# A helical minibinder against an archaeal VapC ribonuclease

The target was ribonuclease VapC from Archaea, and the binder was a helical miniprotein of 89 residues.

Target sequence: MVERKYIDVNVFVYWLVRHPEYGERSREWIRRIENGSRGEYITSALTLHELAVVLSGLAAATLKDPELIWAIVNAVTALPGLEIVPLEKSDHLKAVKLMKEYRLDYEDSLHLAVMLRMRVEKIVSNDTDFDRTPLKRIF

Starting design: SKAEAMEKHKILVNQIVSQIDKSIERGNKALTDQLTELLYKQSVKFAKRHGLDVDEALDVALEALIELAKEYGAPGEAAVELFKKVRAQ

Predicted starting complex, target first:
């Protein structure tokens, strides 16, 4: 059984912007994702939305340009080793409880809710806020 | 400021160049061409929106693409040539 890893949005951000400190490490994670077995790497539909918002904010770009949004979305959806799961109503309700329990913001709590539902224990993330959770954080 | 806008333009350029990089690695010429044309279009749109000189913004994009192309032989050279071709039209 392959131990699944959830990919946080900052891995995709660092890769795409060629971050001077974390870009190379994130690019290696992208290579692992591409070469991984089906189901080994997972993220959620929330991550796609967050990526578009974060990159557009960083570049002072608009969310109204469909060609730019397509490129951002395609960068992630075209990764053959990456499973992208939907958000469920139950994830949102669970996230509210997780915000209180682990002192996470809503988006991090949604990621955690998805991971709990999918029974994924490892997160690839540079966000140390996940260290307050039962997850194993690697980066 | 124009300096701040150019910094943001470099971020925009980098995120498209990273996708071109991946596309070349995969040997996907059609996607590489599509993304290379997108790099041109987005650089022009960005420059006009933010009051930057269009040729200067395109030079920044071309420089980034040339630097990427050093890691690749003919496919990298082809991407650079396509950018120049689209720009000359």

The binder lay against VapC mainly through two helices. On helix 1, Ile11, Leu12, Gln15 and Gln19 covered a nonpolar target patch that included Leu16, Leu55, Leu58, Leu68 and Ala71. Binder Asn14 and Ser18 hydrogen-bonded to the target backbone between Trp15 and Val17. Further along, binder Asp21, Lys22, Glu25 and Arg26 met the target's charged Arg18, Arg27, Arg31 and Glu34. Helix 2 ran past target Trp70, Glu67, Asp65 and Ala60.

All structures and outcomes here were computed, and none was confirmed by experiment. Each design was compared with the baseline, meaning the best design up to that point.

## 1. Gln42→Glu and Arg49→Glu

On helix 2, Gln42 had hydrogen-bonded to target Asp65, while Arg49 only grazed target Ala60, Ala61 and Thr62. The design ranked far worse and could not be placed reliably on the target. Both mutations made the helix more negative, so repulsion from target Asp65 and Glu67 was a plausible cause.

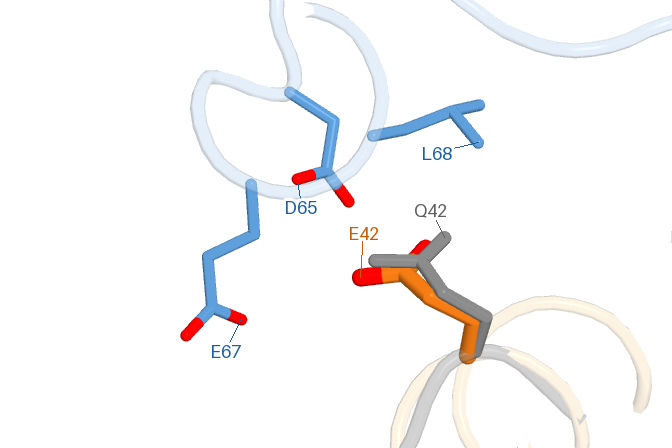
Gln42→Glu is laid onto the earlier pose near target Asp65, Glu67 and Leu68, with the old side chain gray, the new one orange and target residues blue. The close-ups each come from a single predicted structure, whose polar contacts are dashed; the description keeps to bonds found in a majority of the models.

## 2. Leu38→Ile and Glu71→Ser

Leu38 on helix 2 had rested against target Glu67, and Glu71 on helix 3 just reached target Arg27. These mutations were predicted to impair binding. Ile38 touched both target Glu67 and Trp70, and binder Gln42 gained a hydrogen bond to that glutamate, while Ser71 made no lasting contact. The contacts did not explain the decline, although isoleucine's lower helix propensity or a weaker attraction to Arg27 may have contributed.

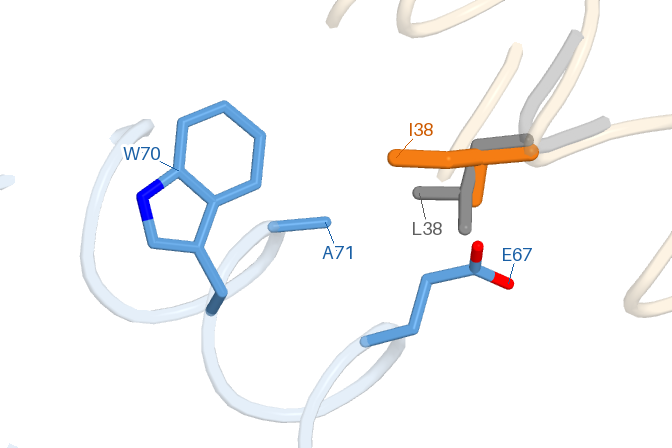
Leu38→Ile is shown with target Glu67, Trp70 and Ala71.

## 3. Lys45→Glu and His50→Phe

From helix 2, Lys45 had formed a salt bridge with target Asp65, and His50 a hydrogen bond to the backbone of target Ala60. This pair ranked far below the baseline, and no dependable pose emerged. Glutamate would face a like charge and a phenyl ring cannot make the histidine's bond, so either mutation could have been responsible.

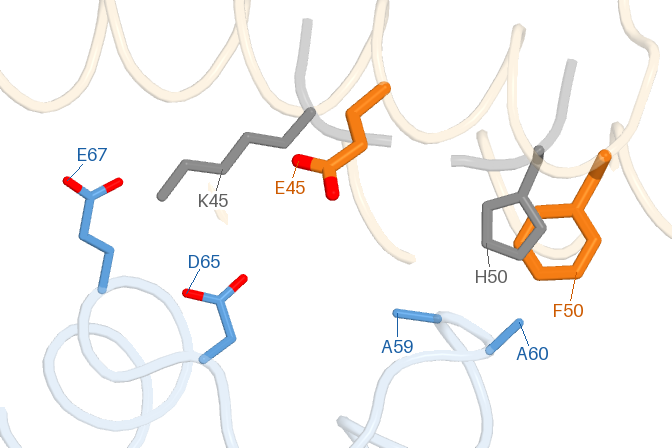
His50→Phe and Lys45→Glu appear with target Ala59, Ala60, Asp65 and Glu67.

## 4. Lys22→Glu and Gln42→Met

Lys22 on helix 1 had lain against target Trp15 and paired with target Glu34, close to the like charge of target Arg31. Binder Gln42 had bonded to target Asp65. Predicted binding was severely impaired, and the binder's position became uncertain. An acid facing Glu34, the loss of glutamine's hydrogen bond, or both may have been the cause.

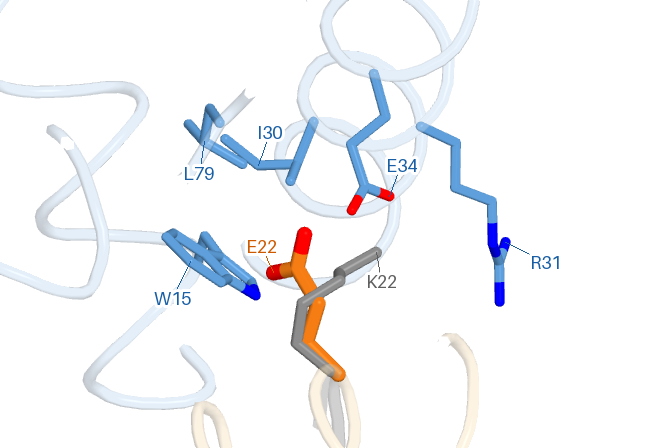
Lys22→Glu is overlaid on the earlier pose among target Trp15, Arg31 and Glu34.

## 5. Leu38→Asp and Arg49→Glu

Binder Leu38 had leaned on target Glu67, with binder Arg49 skimming the target loop around Ala60. The result ranked far worse, with no trustworthy placement. As in designs 1 and 3, helix 2 had become more negative beside an acidic surface, which suggested repulsion, though none of these charge changes was tested alone.

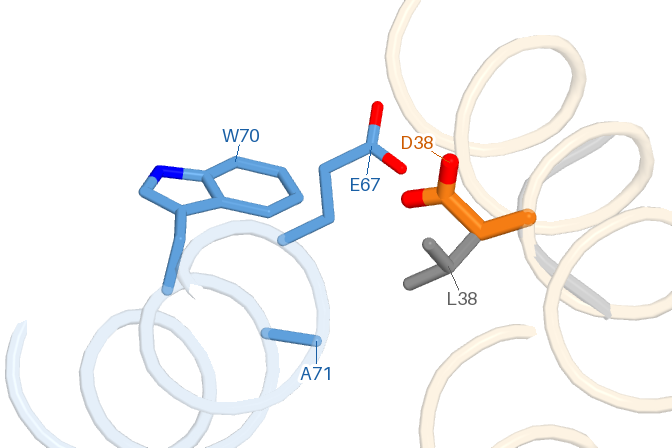
Leu38→Asp is superimposed on the earlier pose beside target Glu67, Trp70 and Ala71.

## 6. Leu35→Met and Leu68→Tyr

Both binder leucines had been peripheral, Leu35 on helix 2 brushing target Trp70 and Ala71, and Leu68 on helix 3 brushing target Arg18. The design ranked worse. Met35 settled against Trp70 and Ala71, and Tyr68 hydrogen-bonded to Arg18, but that arginine lost its bonds to binder Ser18 and Asp21. The tyrosine may have competed for a residue that helix 1 already held well.

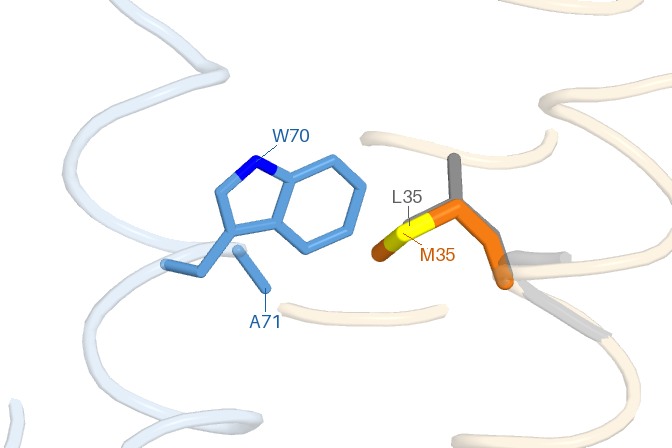
Leu35→Met is drawn next to target Trp70 and Ala71.

## 7. Gln15→Ile

Gln15 on helix 1 had touched target Leu16 and Leu55 and shared a backbone-to-backbone hydrogen bond with Leu16. This single mutation was predicted to improve binding and entered the baseline. Ile15 kept the backbone bond and the Leu55 contact. With no added contact to explain the gain, the likeliest reason was that a hydrocarbon side chain costs less than an amide to bury among leucines.

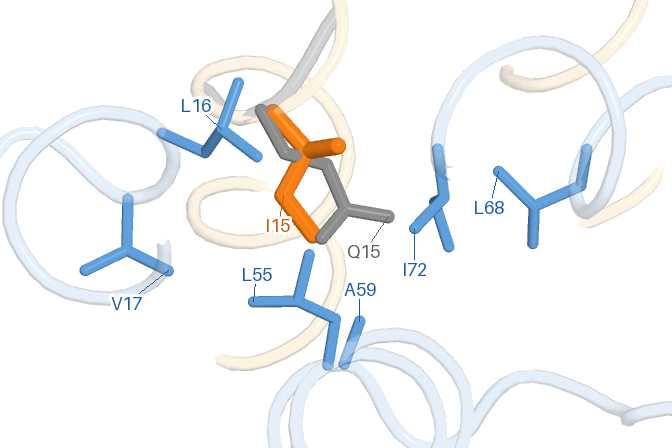
Gln15→Ile is shown among target Leu16, Val17, Leu55 and Ala59.

## 8. Arg26→Tyr and Leu31→Ile

Arg26 on helix 1 had made a salt bridge with target Glu34, and Leu31 on helix 2 had rested on target Trp70. Together the mutations ranked worse. Tyr26 hydrogen-bonded to Glu34 and reached target Pro80, while Ile31 stayed on Trp70. Elsewhere, binder Gln19 left target Leu16, and binder Glu25 and Lys45 lost salt bridges to target Arg31 and Glu67, respectively. The new shapes may have nudged the helices out of register.

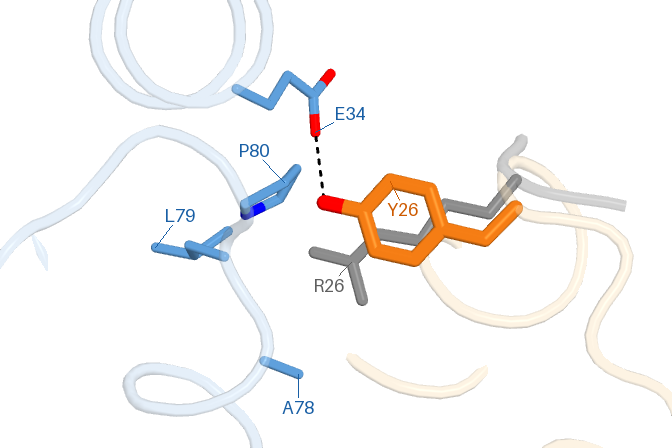
Arg26→Tyr appears beside target Glu34, Ala78, Leu79 and Pro80.

## 9. Arg26→Gln and Phe46→Tyr

Binder Arg26 had paired with target Glu34, while Phe46 on helix 2 scarcely met target Ala59 and Ala60. The design ranked better, and both mutations were carried forward. Gln26 hydrogen-bonded to Glu34 and Tyr46 to the Ala59 backbone, and binder Lys22 picked up target Leu79. Binder Ser18 lost its bond to target Arg18, and binder Glu71 a salt bridge to target Arg27. The new contacts presumably outweighed these losses, but neither mutation could be credited separately.

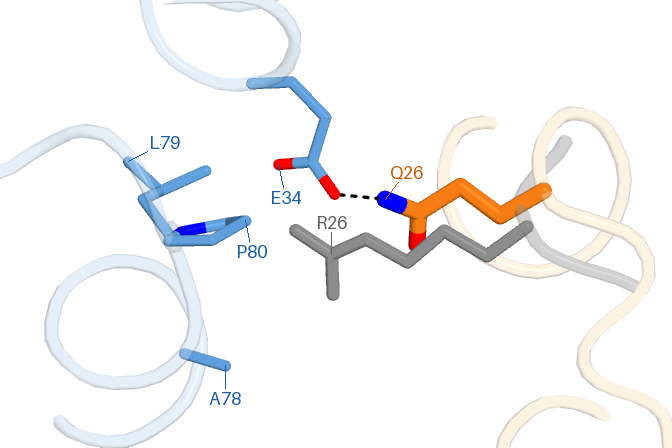
Arg26→Gln is shown with target Glu34, Ala78, Leu79 and Pro80.

## 10. Gln19→Met and Lys22→Leu

On helix 1, Gln19 had contacted target Leu16, Ala71 and Ala75, with a hydrogen bond to the Ala71 backbone. Binder Lys22 had touched target Trp15 and Leu79 and paired with target Glu34. Predicted binding improved, and both mutations joined the baseline.

Met19 kept the glutamine's packing and added target Ile72, while Leu22 lay on Trp15. Binder Ile15 gained target Val17 and binder Ser18 regained its bond to target Arg18, although binder Arg49 lost one to the target's Ala60 backbone. Fuller coverage of the nonpolar patch probably paid for the lost polar bonds.

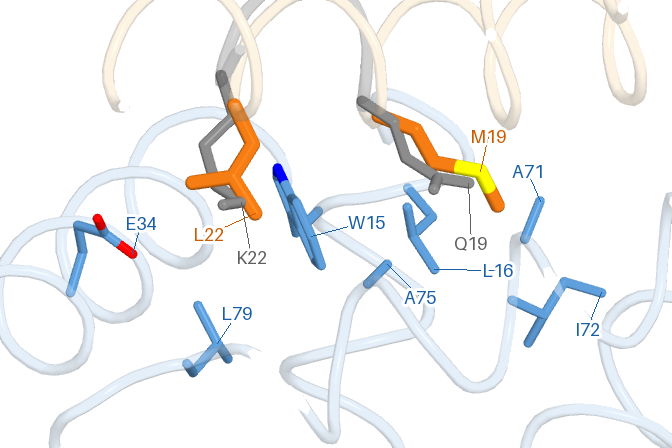
Lys22→Leu and Gln19→Met are drawn with target Trp15, Leu16, Glu34, Ala71, Ile72 and Ala75.

## 11. Leu12→Phe and Ile15→Leu

Leu12 on helix 1 had met target Leu68, and nearby Ile15 had fitted against target Leu16, Val17 and Leu55. This design ranked below the baseline. Phe12 found no new partner, and Leu15 kept the backbone bond but lost Val17, while binder Ser18 gained contact with target Trp15. Since both positions remained hydrophobic, shape seemed to matter here as well.

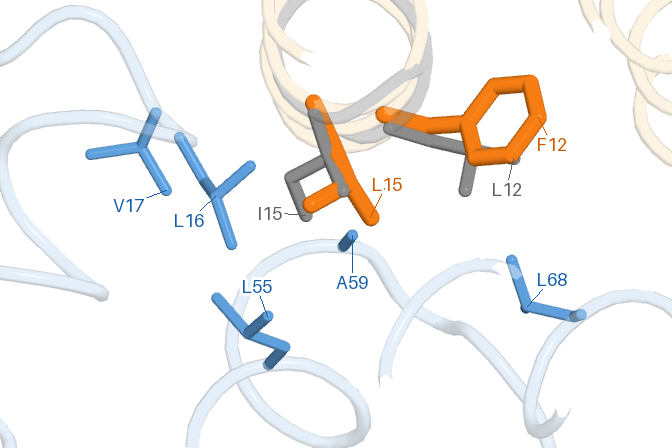
Ile15→Leu and Leu12→Phe appear among target Leu16, Val17, Leu55 and Leu68.

## 12. Lys45→Met

Lys45 on helix 2 had supplied a salt bridge to target Asp65. Replacing it left the ranking about the same. Met45 hardly reached the aspartate, so the bridge was apparently worth little, as is common for ion pairs exposed to water. The drop in design 3 therefore more likely came from the added acid, the His50 mutation, or both.

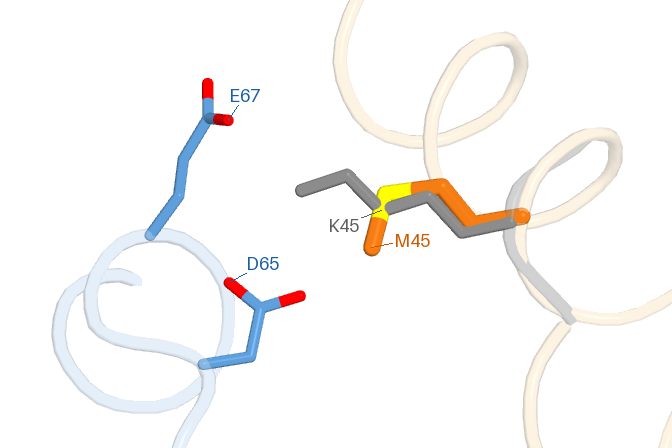
Lys45→Met is shown near target Asp65 and Glu67.

## 13. Ser18→Asp and Tyr72→Gln

Ser18 on helix 1 had hydrogen-bonded to target Arg18 and to the backbone of target Trp15 and Leu16. Tyr72, in a binder loop, had bonded to target Arg27. The pair was predicted to impair binding. Asp18 formed a salt bridge with Arg18 but made neither backbone bond, and Gln72 had no stable partner. Binder Asn14 also lost target Val17, and binder Asp21 its bridge to Arg18. A carboxylate cannot donate hydrogen bonds as serine does, which may explain part of the loss.

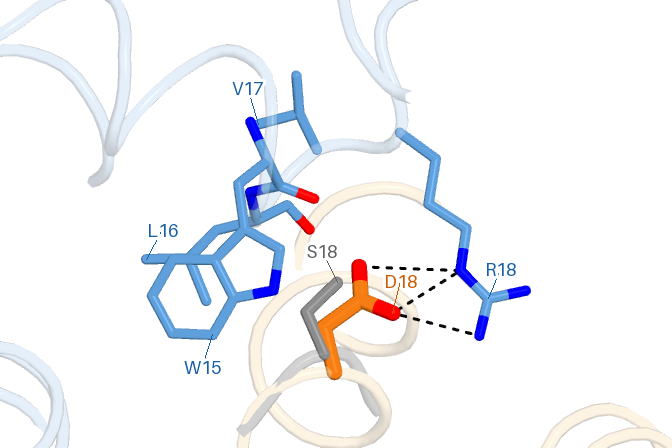
Ser18→Asp is drawn against target Trp15, Leu16, Val17 and Arg18.

## 14. Ile15→Glu and Leu38→Asn

Binder Ile15 had sat among target Leu16, Val17 and Leu55, and binder Leu38 against target Glu67. The design ranked far worse, leaving no reliable complex to inspect. Burying a charge at position 15 would be costly, consistent with isoleucine's advantage over glutamine, but Asn38 may have shared the blame.

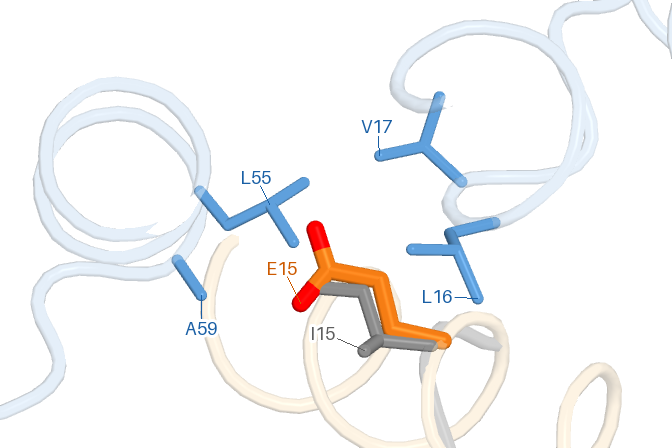
Ile15→Glu is laid onto the earlier pose with target Leu16, Val17, Leu55 and Ala59.

## 15. Tyr46→Asp and Glu71→Met

Tyr46 on helix 2 had bonded to the backbone of target Ala59, and in this baseline Glu71 on helix 3 paired with target Arg27. Predicted binding was essentially unchanged. Both interactions disappeared, while binder His50 came to rest on target Ala60. Both therefore looked dispensable, and helix 2 evidently tolerated an acid at a position facing alanines.

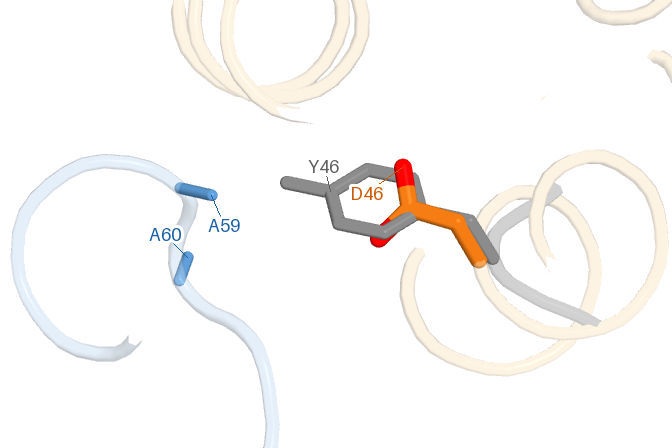
Tyr46→Asp appears beside target Ala59 and Ala60.

## 16. Leu22→Asn

Leu22 on helix 1 had lain against target Trp15. The asparagine version ranked about level with the baseline. Asn22 kept that contact and hydrogen-bonded to target Glu34, while binder Gln26 lost its own bond there. Binder Ile11 and Asn14 each lost an interaction with target Val17, and binder Glu25 gained packing against target Arg31. These exchanges may have cancelled, and position 22 did not appear to need a hydrophobic residue.

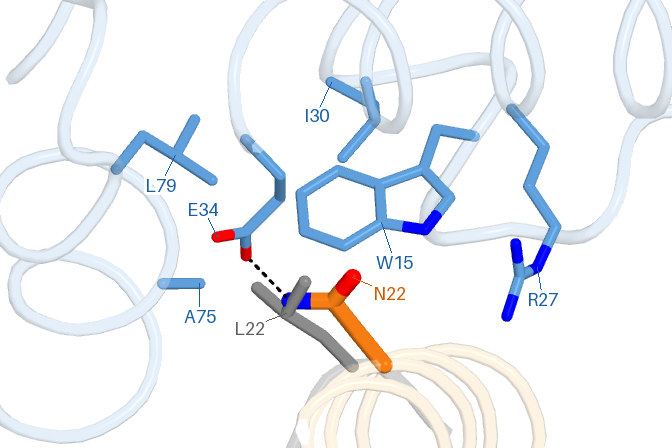
Leu22→Asn is shown among target Trp15, Ile30, Glu34 and Leu79.

## 17. Gln34→Asn

Gln34 on helix 2 had touched target Trp70. Shortening it made no appreciable difference to the ranking. Asn34 no longer held the target, while binder Leu22 gained target Ile30. The glutamine's contact probably contributed little.

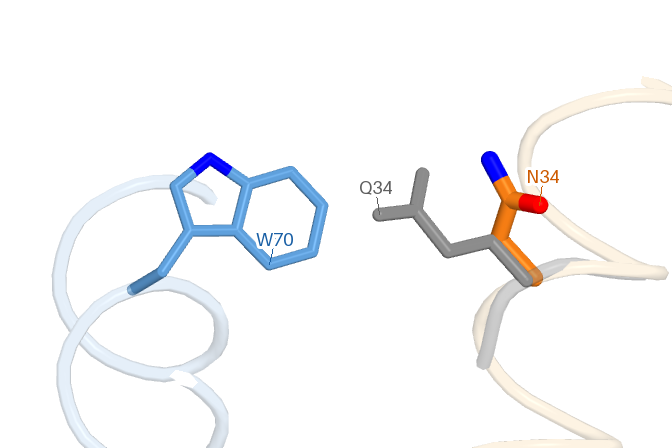
Gln34→Asn is drawn with target Trp70.

## 18. Asn14→Phe and Leu68→Ala

Asn14 on helix 1 had lain against target Val17 and Arg18 and bonded to the Val17 backbone, while binder Leu68 only grazed that arginine. The mutations were predicted neither to improve nor to impair binding appreciably. Phe14 kept the packing without the hydrogen bond, and Ala68 remained marginal. The ring's larger surface may have compensated, or the bond may have been minor.

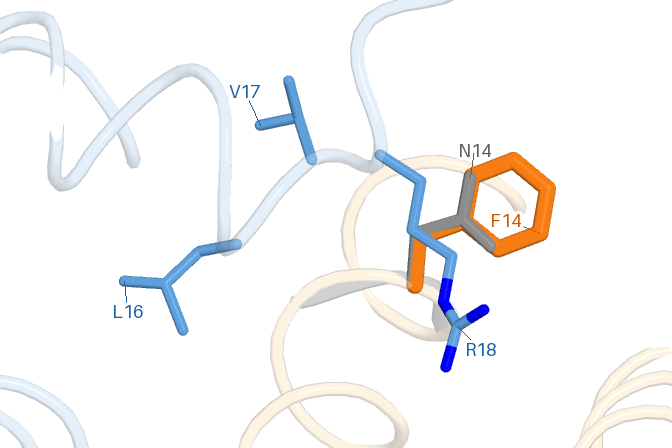
Asn14→Phe appears next to target Leu16, Val17 and Arg18.

## The best design and what the target wants

Design 10 was the best overall, carrying Gln15→Ile, Gln19→Met, Lys22→Leu, Arg26→Gln and Phe46→Tyr. It ranked far better than the starting design, and its interface was predicted with confidence.

Final sequence: SKAEAMEKHKILVNIIVSMIDLSIEQGNKALTDQLTELLYKQSVKYAKRHGLDVDEALDVALEALIELAKEYGAPGEAAVELFKKVRAQ

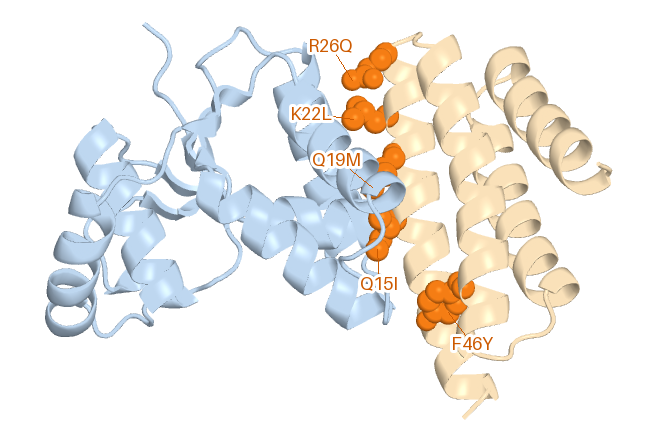
The whole final complex has the target in pale blue and the binder in pale orange, with side chains that differ from the start as orange spheres.

The predictions favored a binder whose first helix laid nonpolar side chains on the target patch around Leu16, Val17, Leu55 and Ile72. Isoleucine at binder position 15 had the clearest support. Methionine at 19 ranked better together with leucine at 22, where asparagine served about as well. Around this core, the favored design kept a small hydrogen-bond donor at 18, acids at 21 and 25 facing the target's arginines, and glutamine at 26 facing target Glu34. On helix 2 it retained Leu38, Gln42 and His50, whereas binder positions 14, 34, 45 and 46 tolerated the loss of individual contacts.

The predictions disfavored acids at binder positions 15, 18 and 22, and at 38, 42, 45 and 49 on the helix that passed target Asp65 and Glu67. They also went against reshaping the core with Phe12 and Leu15, and against tyrosines at 26 or 68, whose new contacts came with the loss of existing ones. All of these cautions came from paired mutations, so the overall pattern is firmer than the verdict on any one position.